# Editing a nanobody against prefoldin subunit 3

The starting design was a 114-residue nanobody, modelled against a mostly helical surface of prefoldin subunit 3 from the willistoni subgroup.

Target sequence: MFAFIEKIEKPPLLKHQKSYGNIEESKFINNIETYVNRSEFGKNIDNVMRLENAKYAKYGQLAMQLEHNYTNQTIRIETAKSNLQLVRKFMEDKTEFEAKFQPAIGVFTTVIVPPLEKVNLLVGSNVFMEFELKDAEKHLIGQIKDLVQQLKAYEHDVEYLREMMVITELNISRLYKYGQDQQKKRQKQGSR

Starting nanobody: QVQLQESGGGLVQAGGSLRLSCAASGSGFRPFAMGWYRQAPGKQREFVAISLGGRLYYAGSVKGRFTISRDNAKNTVYLQMNSLEPEDTAVYYCNVDYMFSKYWGQGTQVTVSA

The predicted pose of the binder on its target:
């Protein structure tokens, strides 16, 4: 069974780290007027708006990538779980079985597979290693632990990214309101 | 379907206090963010406060006077409004971010008399 998966915790973060993927932090702008007037923006709200909108768009792209990575990780975990179940079945059920072997396109033969003592597992990029069943079980358990731990890191970063996007959206909306208010002041002073 | 119920609005004299509450129901899952916006007559709706990711954020005009808090067990957000000013007069709206959807309450009127 897979009860050990429930005990797996996300990897430790470094003391200064807020995300595993080093996602840029979005800071809530406490004072809009002070922020816009900083020298690096040239007192130009359009520059501030452009930068904040670009940050929001970047977060959207990162969110799509993280969702993709998360989905792929779940597939890898399910594959490893299926492999572990099969290895455990071979350890518990020592019976021969028939299999179809296809040595060439359109050519099939039936083979009798004796009770297995060993399996070959993928351990790297195109690298296979032969394992005794007990060792294969240990390897697959370790693999599942590593994959689940990384999945939990992805989960953390997805939530962090959603928070950054909400903060950025608030900043944009408040900057827009400030810009509209400044435009009204100029129209009132300049009119007539 | 998420349903929001706001309460606690009313009439108060300047310098007074009110506590708004908003309960989210209809879901077994905890909202991602809960917050408050307000709209004064003839003006656009504006941000007041939000509870997000264990952090609290405030508009500059209410910081230090208003306190947002959240009861996760009841999926309820509160806005404690102290030192109220006539400029705080508005309809206050609860806003909830649940999953990937945003929900708005019907609003509660807050009127601050001089």

Numbering runs sequentially along each chain, without an antibody scheme. All the structures, and the binding outcomes drawn from them, were computed rather than measured.

The binder lay along a target helix. F32 in CDR1 rested on target R162 and E163, while in CDR2, L52 covered E163 and V166, and Y57 reached I167 and the target loop residue F28. In CDR3, F100 leaned on target R162 and K102 paired with E169. From the framework, F47 met target F28 and L170, and E46 met K177. Binder R55 in CDR2 sat near another positive charge, target K18.

## Step 1: L52H and G53Q

The L52H, G53Q variant showed greatly reduced predicted binding. L52 had packed against target E163 and V166, with its CDR2 neighbour G53 just grazing E163. The variant had no reliable placement, so the loss could not be traced to either edit. The starting design remained the incumbent, the best design so far.

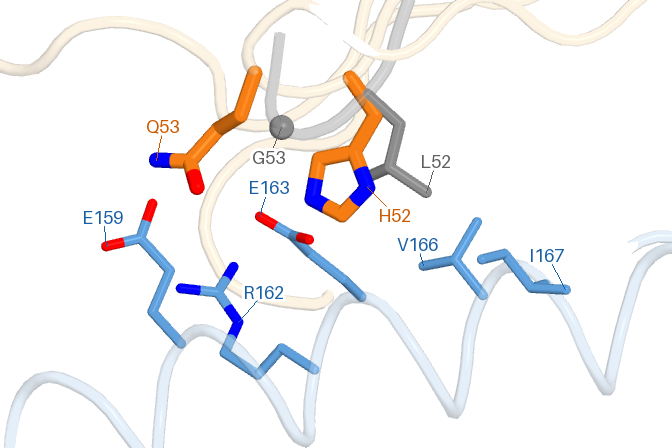
L52H and G53Q laid onto the earlier pose near target E163, V166 and I167, with old side chains gray, new ones orange and target residues blue. Each close-up shows one of several predicted models, with close polar atoms joined by dashes; the discussion ignores those that don't recur across predictions.

## Step 2: L52A, G53D and Y58W

Against the incumbent, L52A, G53D and Y58W were predicted to leave a far poorer binder. No convincing complex emerged. Alanine removed most of the side chain covering target V166, aspartate put an acid near target E163, and tryptophan enlarged a CDR2 residue that had only brushed target F28. Any of these could have hurt.

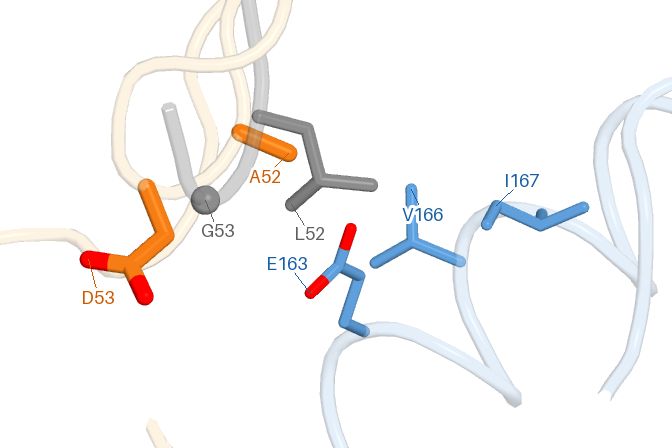
L52A and G53D with target E163, V166 and I167.

## Step 3: F32W and K102L

With F32W and K102L built in, the target was expected to find the binder a much looser partner. The pose became uncertain. Tryptophan may have been too large for F32's place against target R162 and E163, and leucine could not replace K102's salt bridge to target E169. Neither edit was kept.

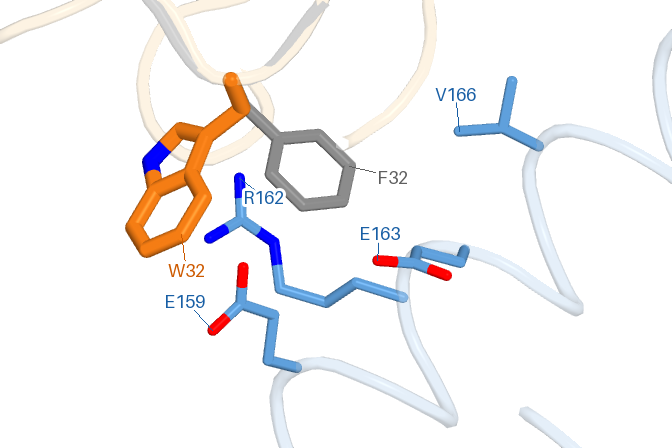
F32W laid onto the earlier pose near target R162, E163 and V166.

## Step 4: D97L

In models of the complex, the D97L variant bound more favorably than the incumbent. This CDR3 aspartate had scarcely reached target V166, whereas leucine packed against it. Replacing a carboxylate beside a nonpolar side chain probably helped, even though binder E46 lost its contact with target K177. The variant became the incumbent.

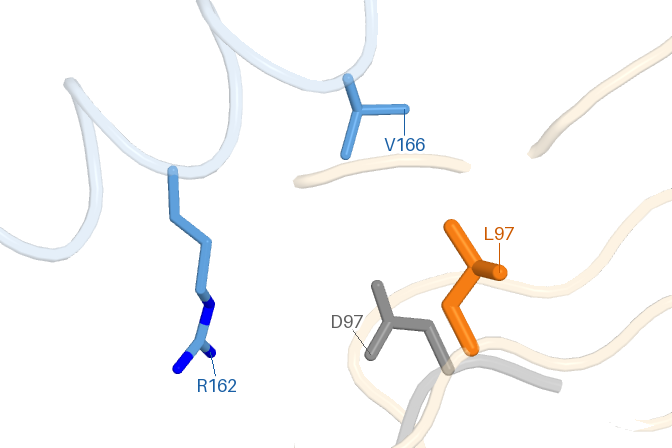
D97L with target R162 and V166.

## Step 5: F32Q and R55Y

Compared with the incumbent, the F32Q, R55Y variant ranked lower for predicted binding. Q32 still lay against target R162 and added a hydrogen bond to E159. Y55 removed the positive charge near target K18 but found no lasting contact. These changes look harmless or helpful, so the contacts did not explain the loss. Both edits were dropped.

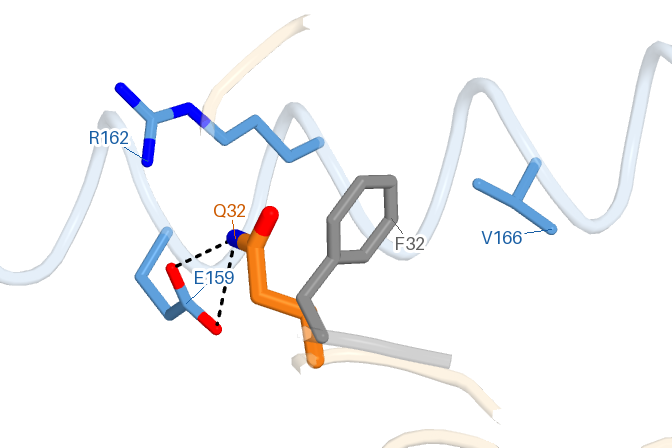
F32Q with target E159, R162 and V166.

## Step 6: I50T, L52V and Y57E

The I50T, L52V, Y57E variant showed sharply reduced binding in the prediction. In the incumbent's CDR2, I50 had skimmed target V166 and L170, L52 had covered E163, V166 and I167, and Y57 had rested on F28. The variant could not be placed with confidence. All three edits removed nonpolar surface facing a largely hydrophobic patch, a plausible shared cause.

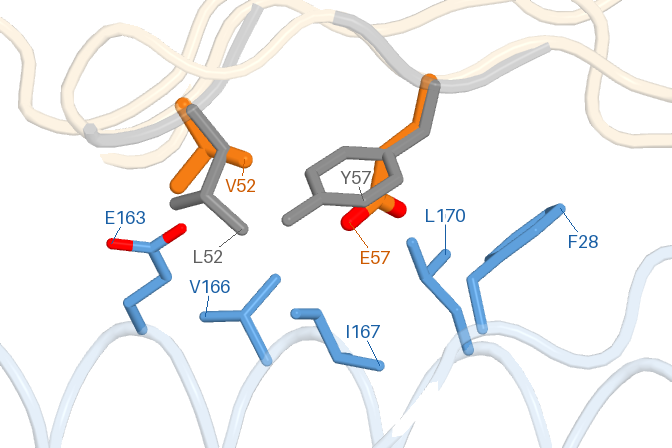
L52V and Y57E laid onto the earlier pose near target F28, V166, I167 and L170.

## Step 7: G53R and Y57F

Against the incumbent, G53R and Y57F were predicted to make a better binder. Where glycine had hardly touched the target, R53 packed against E159 and E163, formed salt bridges with both, and hydrogen-bonded to the backbone of E159. F57 kept target F28 and added I167, and binder I50 settled onto target L170. Arginine seemed well matched to the two acids, though its share of the gain was not isolated. Both edits joined D97L in the incumbent.

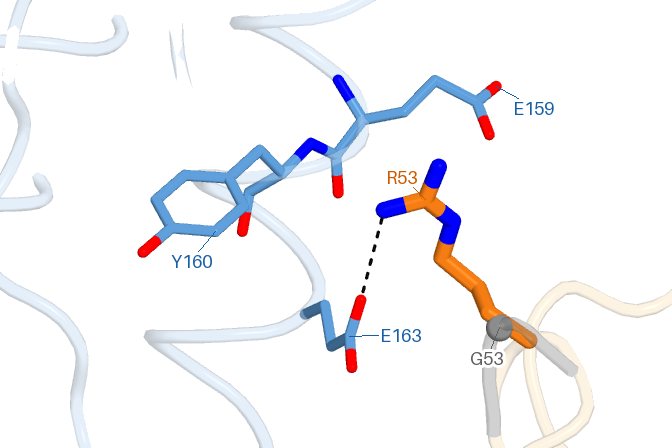
G53R with target E159, Y160 and E163.

## Step 8: R53G, L97R and M99L

Given R53G, L97R and M99L, the binder was expected to be a tighter partner for the target. Returning to glycine gave up the salt bridges to target E159 and E163, and binder I50 came away from target L170. In CDR3, however, L97 had by now only a glancing contact with target V166, while R97 packed against it and formed a salt bridge with E169. L99 lay against target R162, which methionine had merely brushed, and binder F100 gained target A63, V158 and M165.

A better-seated CDR3 apparently outweighed the losses in CDR2. The new incumbent carried Y57F, D97R and M99L relative to the start.

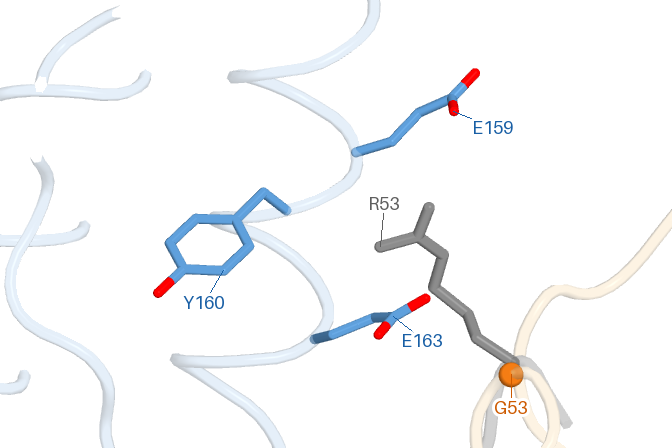
R53G with target E159, Y160 and E163.

## Step 9: L52I and G53F

In the modelled complex, the L52I, G53F variant bound about as favorably as the incumbent. I52 held target E163 and V166 but lost I167. F53 added packing against target E159 and E163, while binder F32 lost E163. Gains and losses may have cancelled, and the incumbent stayed.

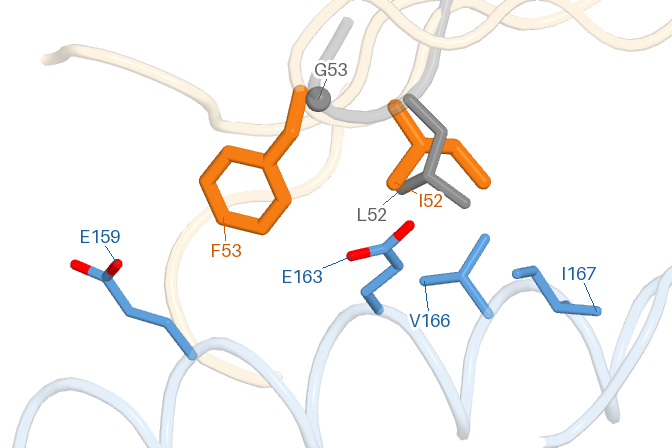
L52I and G53F with target E159, E163, V166 and I167.

## Step 10: L52Y

Set beside the incumbent, the L52Y variant ranked far lower for predicted binding. Leucine had fitted against target E163, V166 and I167, and this edit alone left no trustworthy pose. The likeliest reading is that the site had room for a compact aliphatic side chain but not a long, hydroxyl-tipped ring.

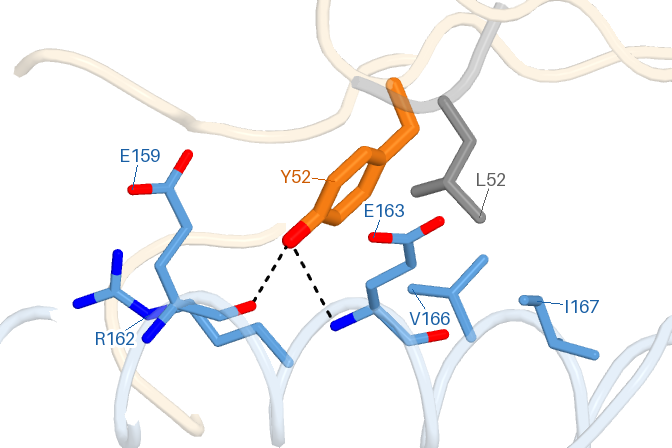
L52Y with target E163, V166 and I167.

## Step 11: F57Y

The F57Y variant showed essentially unchanged predicted binding. Either ring packed against target F28, so the hydroxyl seemed to matter little, and F57 was retained. This hints that G53R drove the gain in step 7, although the surrounding sequence differed there.

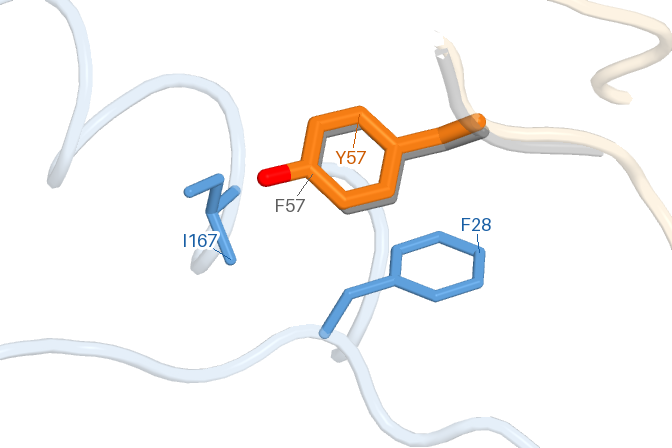
F57Y with target F28 and I167.

## Step 12: R97D and L99W

Relative to the incumbent, R97D and L99W were predicted to give a much poorer binder. D97 lost the salt bridge to target E169 and most of the contact with V166. W99 packed against target E159 and R162, but binder F100 lost target A63, V158 and M165. The charge reversal, the larger ring or both may have unseated CDR3, and neither edit was carried forward.

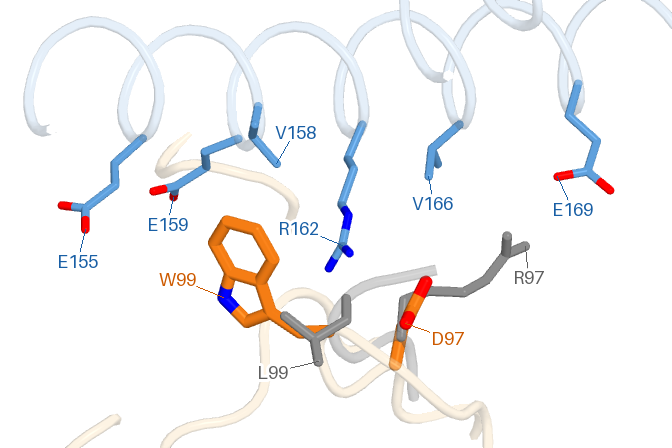
L99W and R97D with target E159, R162, V166 and E169.

## Step 13: F57Y, R97E and L99R

With F57Y, R97E and L99R introduced, the target was expected to find a far looser partner. E97 put a negative charge near target E169, and R99 made little contact with target R162, itself positive. Binder F100 lost target M165, and binder R55 again lay near target K18. Y57 kept target F28 and added I167 and a hydrogen bond to E163. Since F57Y alone had been neutral, the CDR3 charges were the probable cause. The incumbent was unchanged.

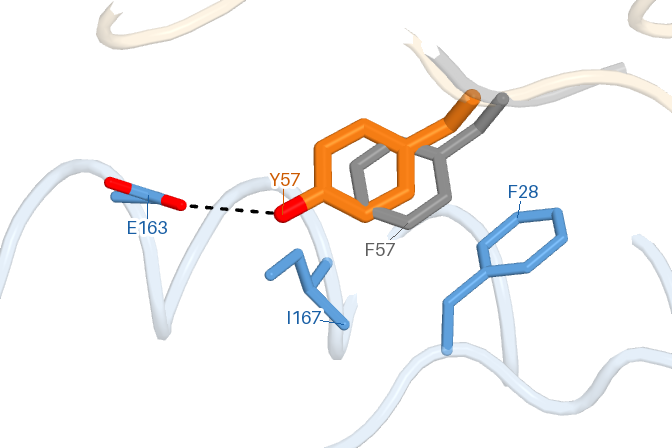
F57Y with target F28, E163 and I167.

## Step 14: F32W, F57G and Y58F

As modelled, the F32W, F57G, Y58F variant bound far less favorably than the incumbent. F32 had covered target R162, E163 and V166, F57 had rested on target F28, and Y58 had only skirted that ring. No dependable pose remained. Deleting the ring at 57 and enlarging the one at 32 were both plausible causes, but could not be separated.

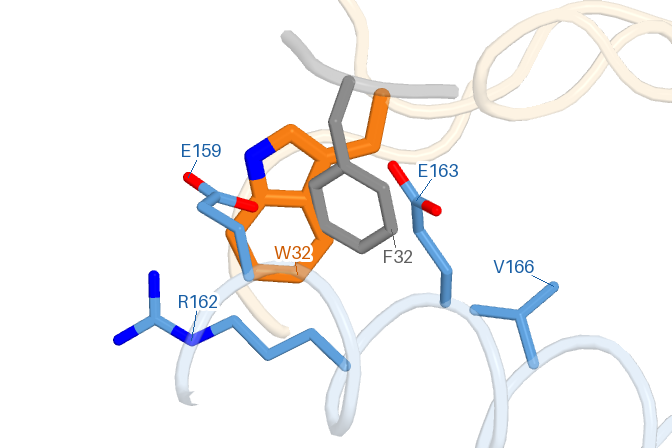
F32W with target R162, E163 and V166.

## Step 15: L52H, G53Y and R55Y

Judged against the incumbent, the L52H, G53Y, R55Y variant ranked much lower for predicted binding. Its placement was unresolved. The edits replaced the leucine covering target V166 and I167, added bulk at the neighbouring glycine, and removed R55, which in this incumbent formed a salt bridge with target E163. Three new rings may have crowded CDR2.

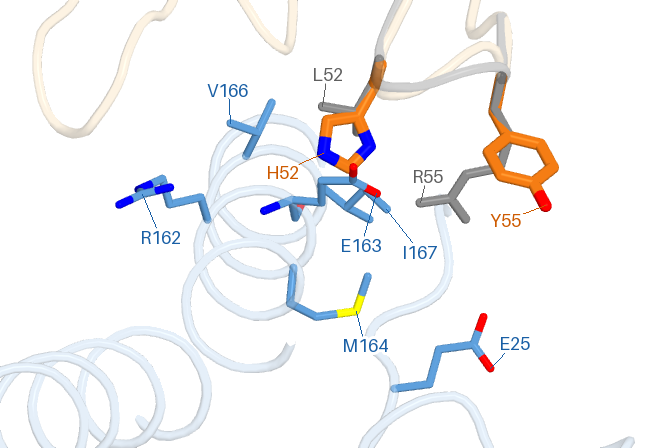
L52H and R55Y laid onto the earlier pose near target E25, E163, V166 and I167.

## The final design and what the target wants

The best design overall came from step 8. With Y57F, D97R and M99L, it was predicted to bind far better than the start, and its interface was modelled with confidence.

Final nanobody: QVQLQESGGGLVQAGGSLRLSCAASGSGFRPFAMGWYRQAPGKQREFVAISLGGRLFYAGSVKGRFTISRDNAKNTVYLQMNSLEPEDTAVYYCNVRYLFSKYWGQGTQVTVSA

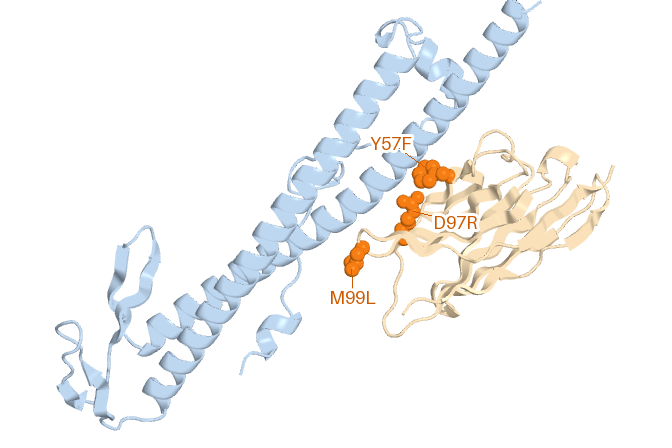
The whole final complex, with the target pale blue, the binder pale orange and the side chains that differ from the start as orange spheres.

The predictions favored nonpolar cover over target V166, I167, L170 and F28, with positive binder residues meeting the nearby acids. Binder position 52 suited leucine, with isoleucine tolerated alongside G53F, and position 57 took phenylalanine or tyrosine equally. Position 53 was more permissive, as glycine, arginine and phenylalanine all appeared in competitive designs.

In CDR3, the favored combination was arginine at 97, reaching target V166 and E169, and leucine at 99 against target R162, with F100 spread over target A63, V158, R162 and M165. Binder F32, R55 and K102 are sensible to keep, though none was edited alone. Framework E46 and F47 also made contact but were never varied.

The predictions argued most directly against tyrosine at 52 and an acid at 97. From combined edits only, they also disfavored histidine or smaller side chains at 52, tryptophan at 32, tryptophan or arginine at 99, and loss of the aromatic ring at 57.